Fitting a minibinder to the helices of a DUF721 domain

A site that mixes greasy side chains with charged ones poses a chemical problem. A binder gains by shielding the hydrocarbon from water, but it pays whenever it strips water from a charged group without supplying a partner. The target here, a DUF721 domain-containing protein from Acidobacteriota, presented such a surface along its N-terminal helices. All the structures and binding outcomes described below were computed rather than measured.

The target sequence: MSFRHVGNELQGLLSEWMEKPQSRGLVLGRIWEDAVGEAVSRHCRPLVFKDNVLTVEVTDLAWKPQLEAMSADLIRKVNTALGKPWVRRIVWVLDDEVQA

The starting binder, a helical protein of 93 residues: SKEEKIRELKEELEKAMKELEEAYKNYEKNKKARKEYLKAILKVGKVFAKLPDFIEYKDLGIFAILQLKDLANGELPFEEVMAKIKKELAKYQ

In silico complex, binder last:
Amino acid sequence: MSFRHVGNELQGLLSEWMEKPQSRGLVLGRIWEDAVGEAVSRHCRPLVFKDNVLTVEVTDLAWKPQLEAMSADLIRKVNTALGKPWVRRIVWVLDDEVQA
Amino acid sequence: SKEEKIRELKEELEKAMKELEEAYKNYEKNKKARKEYLKAILKVGKVFAKLPDFIEYKDLGIFAILQLKDLANGELPFEEVMAKIKKELAKYQ
């Protein structure tokens, strides 16, 4: 038994919650900050997850192009933290776009 | 009853947290105690994993398991992880 193995087991516990609709949103909210890091999370936040699509609000318009360019890397980081490929695609919305 | 299950979980959690603190002290003194320390980390995580069945405790369980994951992965030190978990636990008396 290694420290890495223990980390993987704990990650597995989080993945079990992703399979439960009532806890899925809470897990993604907490995982997002951990997976993408402080710098990214200051400029965006997850809103909704449906049909393997994660909708993320961009709270700083200046960051939108960089965040969109990072989509594949962010998907990988979030899925790695979740332990399974839950997120297939990220949709980036602005605050005024959510109103529509 | 729900009240009885919650009380049993709180007792189980208190015991597991104390065992983890003791296991860490033993591991700090003698690295041969690594296996018991690792087992204690997992035990606390598994007790916290039972909490989402009680909706008022969902967030606590998720938070605590994330802290324990960072501990196991070497990203956060033991004292910081325990302080964060205990501070959060205090909110749920």
């Amino acid at each position: 038994m290694s420290f890495r193995h223990v980390g993987n087991e704990l990650q597995g516990l989080l993945s079990e919650w992703m399979e439960k609709p009532q806890s899925r949103g809470l897990v993604l909210g907490r995982i997002w900050e951990d997976a993408v890091g402080e710098a990214v999370s200051r400029h965006c936040r997850p809103l909704v997850f449906k049909d393997n699509v994660l909708t993320v609000e961009v709270t700083d318009l200046a960051w939108k192009p960089q965040l969109e360019a990072m989509s594949a890397d962010l998907i990988r980081k979030v899925n790695t933290a979740l332990g399974k490929p839950w997120v297939r695609r990220i949709v980036w919305v602005l605050d005024d776009e959510v109103q529509a | 009853s729900k009240e009885e299950k919650i009380r049993e979980l709180k007792e189980e959690l208190e015991k597991a947290m104390k065992e983890l603190e003791e296991a860490y002290k033993n591991y700090e003194k003698n690295k041969k105690a690594r296996k018991e320390y690792l087992k204690a980390i997992l035990k606390v995580g598994k007790v916290f994993a039972k909490l989402p069945d009680f909706i008022e405790y969902k967030d606590l369980g998720i938070f605590a398991i994330l802290q324990l994951k960072d501990l196991a992965n070497g990203e956060l030190p033991f004292e910081e992880v325990m302080a964060k978990i205990k501070k959060e636990l205090a909110k749920y008396q």

The binder met the target mainly through its second and third helices. The second ran from the target's N-terminus, past Phe3 and Val6, to Trp17, while the third covered the target's Leu10 and Leu14 and reached Arg30. Each step made one or more swaps in the parent sequence, meaning the best binder so far. Swapped residues always belong to the binder.

The first step changed isoleucine 62 to threonine in the third helix, where the isoleucine lay against the target's Trp17, Leu26, Val27 and Arg30. With this swap present, the binder's hold was predicted to stay about the same, and the parent sequence was kept. Thr62 touched target Leu14, Val27 and Arg30, and binder Lys58 lost target Ser23. Threonine branches like isoleucine, which may have let it fill enough of the same space.

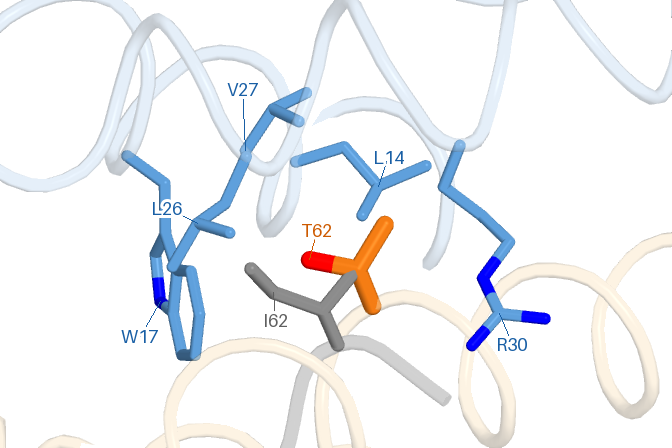
Isoleucine 62 to threonine near target Trp17, Val27 and Arg30, with the old side chain gray, the new one orange and the target's residues blue. Each close-up shows one of several predicted models, with close polar atoms joined by dashes; the text goes by what most predictions agree on, which may be fewer bonds.

The second step combined isoleucine 41 to tyrosine, leucine 66 to tyrosine and alanine 72 to serine. Ile41 in the second helix and Ala72 in the third both touched target Val6, and Leu66 touched target Leu14. The prediction for this trio was far weaker affinity, and it was discarded. The variant could not be placed on the target with confidence, so its contacts were unknown. Two large rings may have crowded the interface, but no single swap could be blamed.

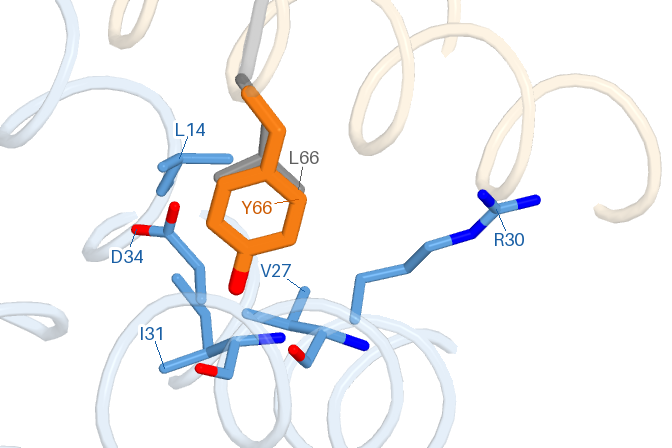
Leucine 66 to tyrosine, laid onto the parent's pose beside target Leu14, Ile31 and Asp34.

The third step paired isoleucine 62 to threonine with phenylalanine 63 to tyrosine. Both old residues leaned on target Arg30, with Ile62 also reaching the hydrophobic patch beside it. Carrying the pair, the binder was essentially unchanged in predicted binding, so the parent sequence stood. Thr62 touched target Trp17 and Arg30, and Tyr63 stayed against that arginine. The ring probably did the same job with or without a hydroxyl.

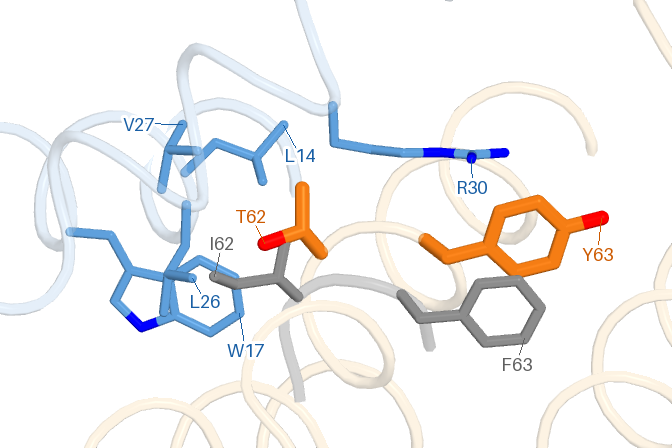
Isoleucine 62 to threonine and phenylalanine 63 to tyrosine, with target Trp17 and Arg30.

The fourth step changed aspartate 53 to tyrosine at the end of the second helix, where the aspartate only grazed target Lys20. Built into the parent sequence, the swap roughly preserved computed binding and was not adopted. Tyr53 found no lasting contact, and binder Lys58 lost target Ser23. A large ring presumably offered little without a surface to lie on.

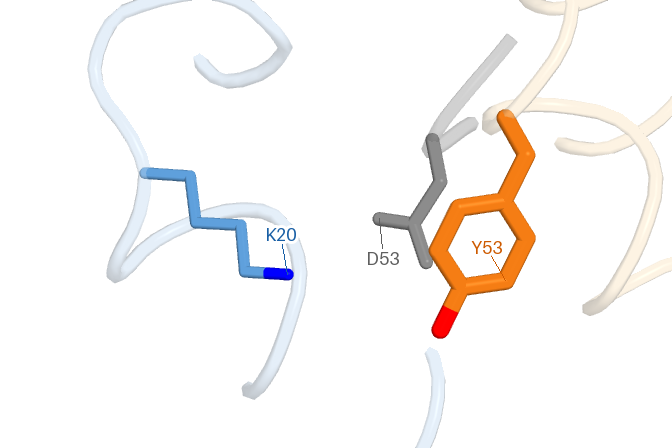
Aspartate 53 to tyrosine, with target Lys20.

The fifth step made two swaps, leucine 38 to lysine and leucine 68 to phenylalanine. Leu38, in the second helix, covered target Met1, Ser2, Phe3 and Val6, while Leu68 brushed target Leu10. Applied to this binder, the pair was predicted to be about neutral and was left behind. Lys38 gave up target Val6 but hydrogen bonded to the Met1 backbone, and Phe68 remained marginal. Target Phe3 gained binder Ile41 but lost Tyr27 and Arg34, and binder Ile65 lost target Leu13. The gains and losses may have cancelled.

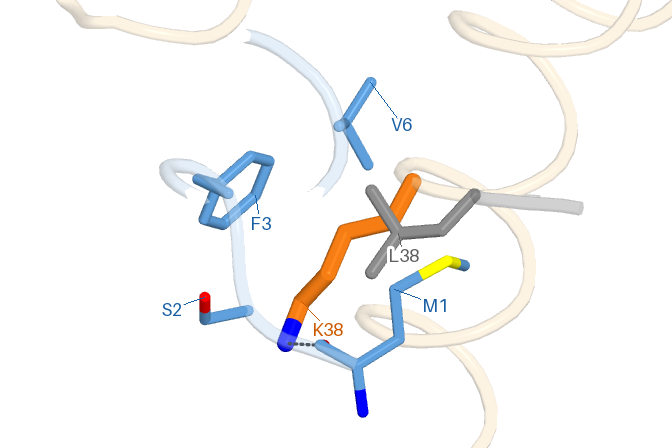
Leucine 38 to lysine, with target Met1, Ser2, Phe3 and Val6.

The sixth step combined leucine 38 to glutamate, at that same N-terminal patch, with lysine 69 to valine in the third helix, where the lysine lay on target Leu10 and Gln11. Provided both swaps were present, the binder's hold was predicted to tighten, and this variant became the parent sequence. Glu38 kept the leucine's contacts and added a hydrogen bond to the backbone of target Phe3, while Val69 kept the lysine's partners. Binder Ile41 and Asp59 also settled against target Phe3 and Arg30, respectively. Valine may have covered the target's leucine without the cost of partly burying a charge, though the hydrogen bond could also have helped.

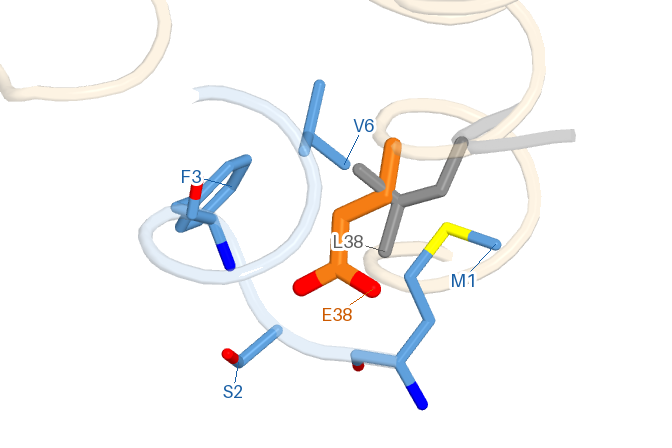
Leucine 38 to glutamate, with target Met1, Ser2, Phe3 and Val6.

The seventh step changed glutamate 38 to leucine, leucine 42 to asparagine and aspartate 70 to lysine. Glu38 held the target's N-terminus, Leu42 touched target Glu9 and Leu10, and Asp70 had no steady partner. The prediction for this set was improved affinity, and all three were carried forward. Leu38 kept the packing without the hydrogen bond, Asn42 only skimmed the target, and binder Ile41 lost target Phe3. Salt bridges formed from Lys70 to target Asp34 and from binder Lys46 to target Glu9. Asp70 had sat near the like-charged target Asp34 in the starting design, so the charge reversal was a plausible cause, although it was not tested alone.

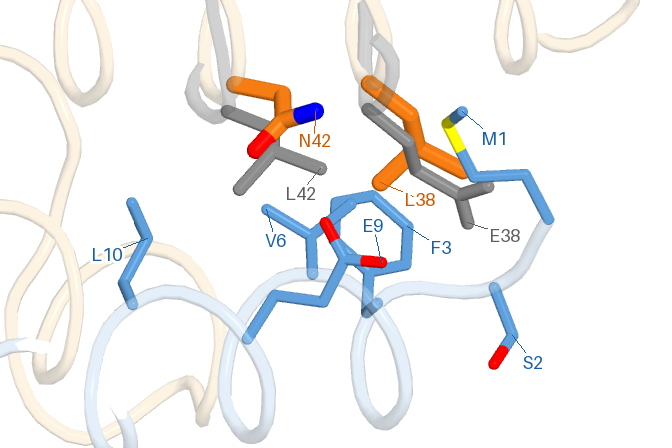
Glutamate 38 to leucine and leucine 42 to asparagine, with target Phe3, Val6, Glu9 and Leu10.

The eighth step brought tyrosine 37 to isoleucine, proline 52 to leucine and valine 69 to asparagine. Tyr37 rested on target Phe3, Pro52 on target Trp17, and Val69 on target Leu10 and Gln11. Carrying these swaps, the binder was severely impaired in predicted binding, and they were dropped. Ile37 and Leu52 kept the same partners, while Asn69 lost target Gln11 and hydrogen bonded to the backbone of target Gly7. The contacts did not explain so large a fall, though losing an aromatic ring or setting an amide against a leucine could have contributed.

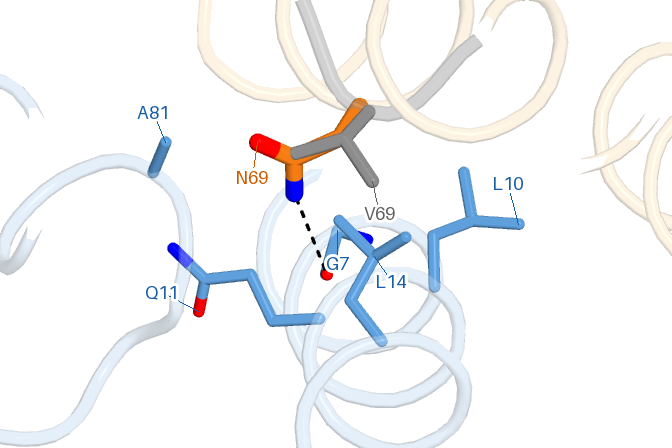
Valine 69 to asparagine, with target Gly7, Leu10 and Gln11.

The ninth step joined arginine 34 to tyrosine with isoleucine 62 to valine. The binder's Arg34, in the second helix, flanked target Phe3, and Ile62 occupied its patch between target Trp17 and Arg30. Introduced into the parent sequence, the pair greatly loosened modelled binding and was rejected. Tyr34 made no stable contact, and Val62 lost target Arg30. Binder Tyr27 and Tyr37 also came away from target Phe3, and Leu38 from target Met1, suggesting that the grip on the N-terminus had been disturbed.

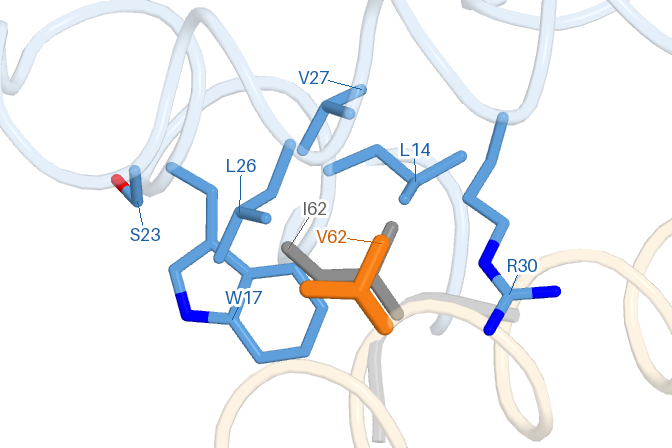
Isoleucine 62 to valine, with target Trp17, Leu26, Val27 and Arg30.

The tenth step changed isoleucine 62 to aspartate, beside target Trp17, Leu26, Val27 and Arg30, and alanine 72 to isoleucine, against target Val6. Applied together, the swaps were predicted to be highly detrimental, and neither was kept. No reliable arrangement of the complex emerged. Burying a carboxylate among hydrophobic side chains was a likely cost, even with an arginine nearby, but Ile72 could have shared the blame.

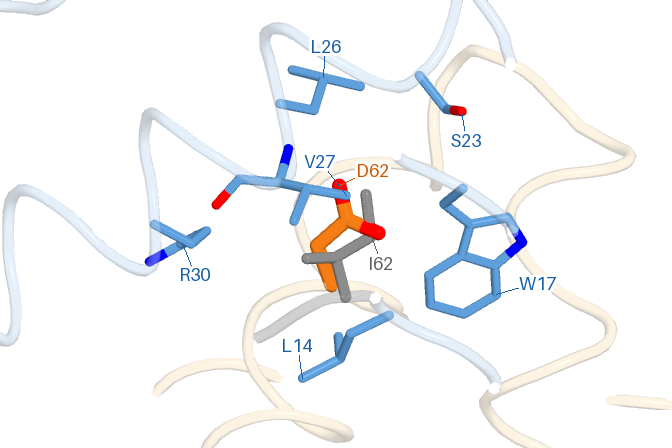
Isoleucine 62 to aspartate, laid onto the parent's pose beside target Trp17, Val27 and Arg30.

The eleventh step paired phenylalanine 63 to tyrosine with alanine 72 to valine, at positions touching target Arg30 and Val6, respectively. With both present, the hold was expected to remain much as it was, and the parent sequence stayed. Tyr63 still lay on the arginine, Val72 reached target Phe3 as well as Val6, and binder Asn42 closed on target Val6. There seemed to be room for a larger residue at 72, but little reward for filling it.

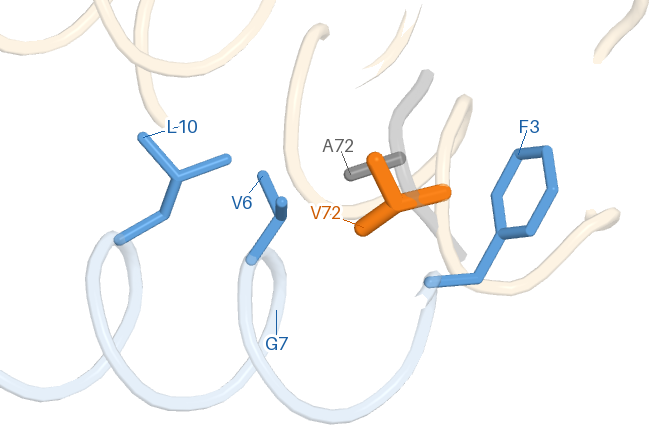
Alanine 72 to valine, with target Phe3, Val6, Gly7 and Leu10.

The twelfth step tried isoleucine 62 to threonine and phenylalanine 63 to tyrosine in the current parent sequence, where both old residues still met target Arg30. The prediction left affinity about where it was, and the pair was set aside. Thr62 kept target Val27 and Arg30 but lost Trp17 and Leu26, and Tyr63 stayed on the arginine. The bridge from binder Lys46 to target Glu9 disappeared, hinting that it mattered little.

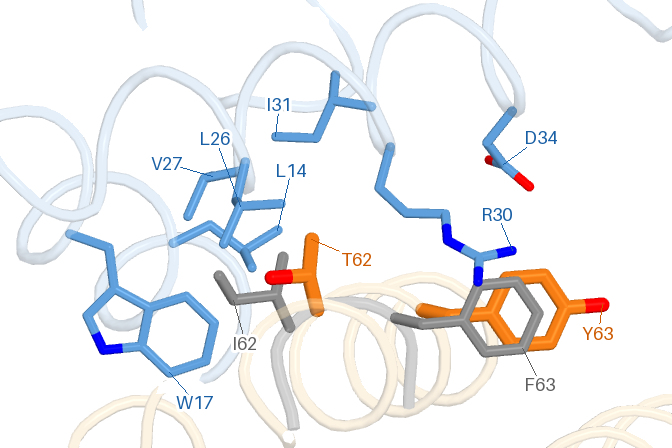
Isoleucine 62 to threonine and phenylalanine 63 to tyrosine, with target Val27, Arg30 and Ile31.

The thirteenth step changed only isoleucine 62 to valine, trimming the side chain that touched target Trp17, Leu26, Val27 and Arg30. Carrying it, the binder roughly matched the parent sequence in computed binding and did not replace it. Val62 lost just Leu26 of those partners, and binder Lys46 again lost its bridge. Since valine alone was tolerated, the fall in the ninth step probably arose from Tyr34, by itself or in combination.

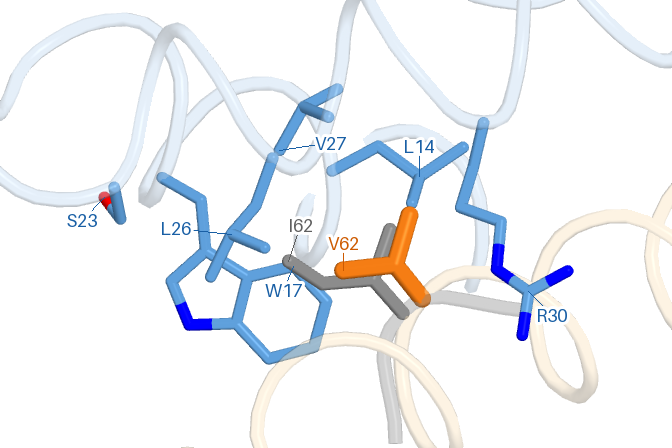
Isoleucine 62 to valine among target Leu14, Trp17, Leu26, Val27 and Arg30.

The fourteenth step combined proline 52 to glycine with lysine 58 to leucine, on either side of the turn between the second and third helices. Pro52 touched target Trp17, and Lys58 touched target Leu26. Built into the parent sequence, the swaps tightened predicted binding, and both were carried forward. Gly52 hardly reached the tryptophan, but Leu58 spread across target Trp17, Ser23 and Leu26. Binder Asp53 gained a hydrogen bond to target Trp17, while Lys46 lost its bridge. Leucine probably suited this greasy patch better than lysine, and glycine may have let the aspartate approach, though the two effects were not separated.

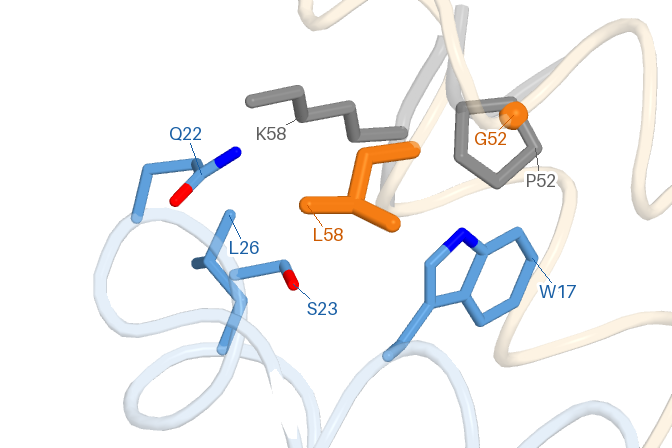
Lysine 58 to leucine and proline 52 to glycine, with target Trp17, Gln22, Ser23 and Leu26.

The fifteenth step changed arginine 34 to alanine and alanine 72 to leucine. Arg34 lay against target Phe3, while Ala72 now only brushed target Phe3, Val6, Gly7 and Leu10. Applied to this binder, the pair was predicted to be roughly neutral and was not retained. Ala34 lost touch with the target, whereas Leu72 pressed on the residues the alanine had brushed. Nearby, target Val6 traded binder Ile41 for Asn42, target Leu10 traded binder Val69 for Leu68, and the Lys46 bridge returned. Packing seemed to have been redistributed with no net gain.

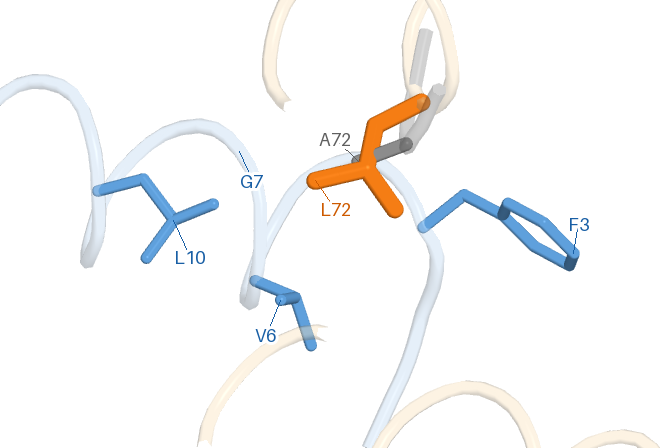
Alanine 72 to leucine, with target Phe3, Val6, Gly7 and Leu10.

The sixteenth step changed lysine 46 to asparagine in the second helix, where the lysine lightly touched target Glu9 and Leu13. With this swap present, the modelled hold stayed about level, and the parent sequence was kept. Asn46 grazed only target Leu13. This fitted a peripheral position, where water competes well for charged groups and a salt bridge is often worth little.

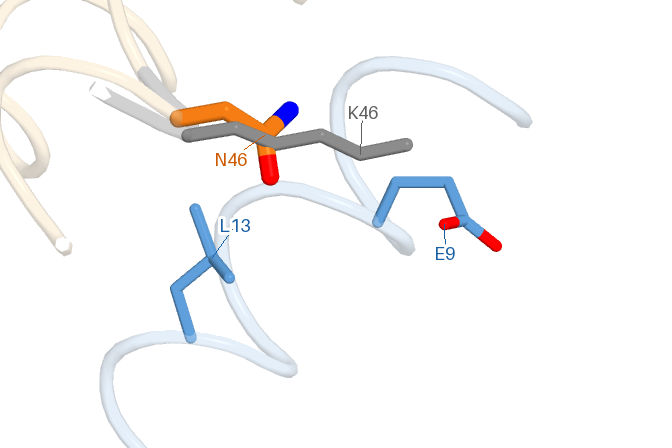
Lysine 46 to asparagine, with target Glu9 and Leu13.

The seventeenth step paired tyrosine 37 to phenylalanine with asparagine 42 to isoleucine. Tyr37 lay on target Phe3, and Asn42 skimmed target Val6, Glu9 and Leu10. The prediction was for little change in affinity, so neither swap was adopted. Phe37 kept the aromatic contact, Ile42 settled on target Met1, Val6 and Glu9, and binder Leu68 gained target Leu10. The hydroxyl at 37 appeared dispensable, but the contacts did not explain why the extra packing brought no benefit.

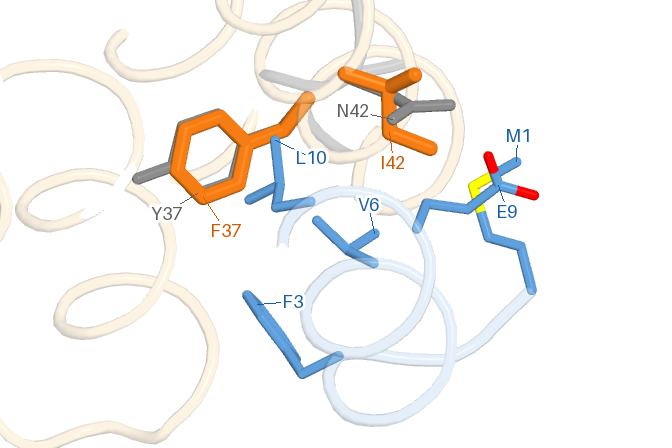
Asparagine 42 to isoleucine and tyrosine 37 to phenylalanine, with target Met1, Phe3, Val6 and Glu9.

The eighteenth step changed isoleucine 62 to threonine, with the isoleucine still against target Trp17, Leu26, Val27 and Arg30. Carrying this swap, the binder was improved in predicted binding and became the parent sequence. Thr62 touched target Val27, Arg30 and Ile31, and binder Leu58 extended to target Val27. The same swap had been neutral when position 58 held lysine. With Leu58 now covering target Trp17 and Leu26, a smaller neighbor may have allowed a closer fit without leaving them exposed.

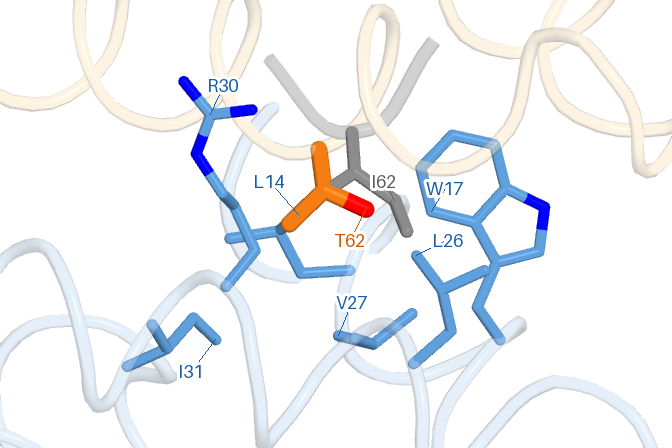
Isoleucine 62 to threonine, with target Trp17, Leu26, Val27, Arg30 and Ile31.

The nineteenth step combined threonine 62 to tyrosine with leucine 66 to isoleucine. Thr62 met target Val27, Arg30 and Ile31, and Leu66 met target Leu14, Ile31 and Asp34. Introduced into the parent sequence, the pair sharply loosened computed binding and was rejected. Tyr62 hydrogen bonded to target Asp34, and binder Asp53 bridged to target Lys20, but Ile66 scarcely reached target Leu14. The salt bridges from binder Asp59 to target Arg30 and from Lys70 to target Asp34 vanished, as did the contact of Phe63 with that arginine. The bulky ring, the altered branching at 66, or both had probably unseated this stretch of helix.

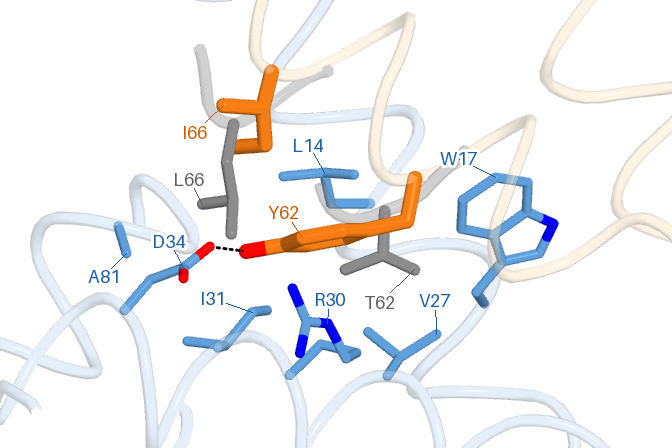
Threonine 62 to tyrosine and leucine 66 to isoleucine, with target Leu14, Arg30, Ile31 and Asp34.

The best design was therefore the one from the eighteenth step, which differed from the start by Asn42, Gly52, Leu58, Thr62, Val69 and Lys70. It was predicted to bind far better than the starting binder, through a confidently modelled interface.

Its sequence: SKEEKIRELKEELEKAMKELEEAYKNYEKNKKARKEYLKAINKVGKVFAKLGDFIEYLDLGTFAILQLVKLANGELPFEEVMAKIKKELAKYQ

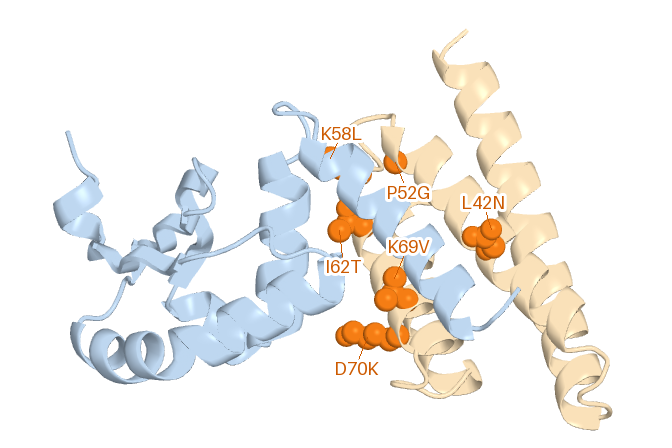
The whole final complex, with the target pale blue, the binder pale orange and the side chains that differ from the start as orange spheres.

Overall, the predictions favored a hydrophobic strip with matched charges at its edge. At one end, binder Tyr27, Arg34, Tyr37 and Leu38 surrounded target Phe3, with either tyrosine or phenylalanine acceptable at 37, and Ile41 and Ala72 met target Val6. In the middle, aliphatic side chains at binder positions 65, 66 and 69 covered target Leu10, Leu13 and Leu14. Around target Trp17 and Val27, the preferred binder had leucine at 58, glycine at 52, a hydrogen-bonding aspartate at 53 and a compact, branched, uncharged residue at 62, with threonine favored once Leu58 and Gly52 were present. Target Arg30 was met by binder Asp59 and Glu88 and an aromatic ring at 63, and target Asp34 by a lysine at 70.

Binder positions 38, 42 and 46 tolerated varied chemistry, and 72 accepted valine or leucine without predicted gain. The predictions disfavored variants with aspartate or tyrosine at 62, replacements for Leu66, tyrosine at 34 or 41, or the trio of Ile37, Leu52 and Asn69. Each of those changes came with others, so the warnings apply most firmly to the combinations tried.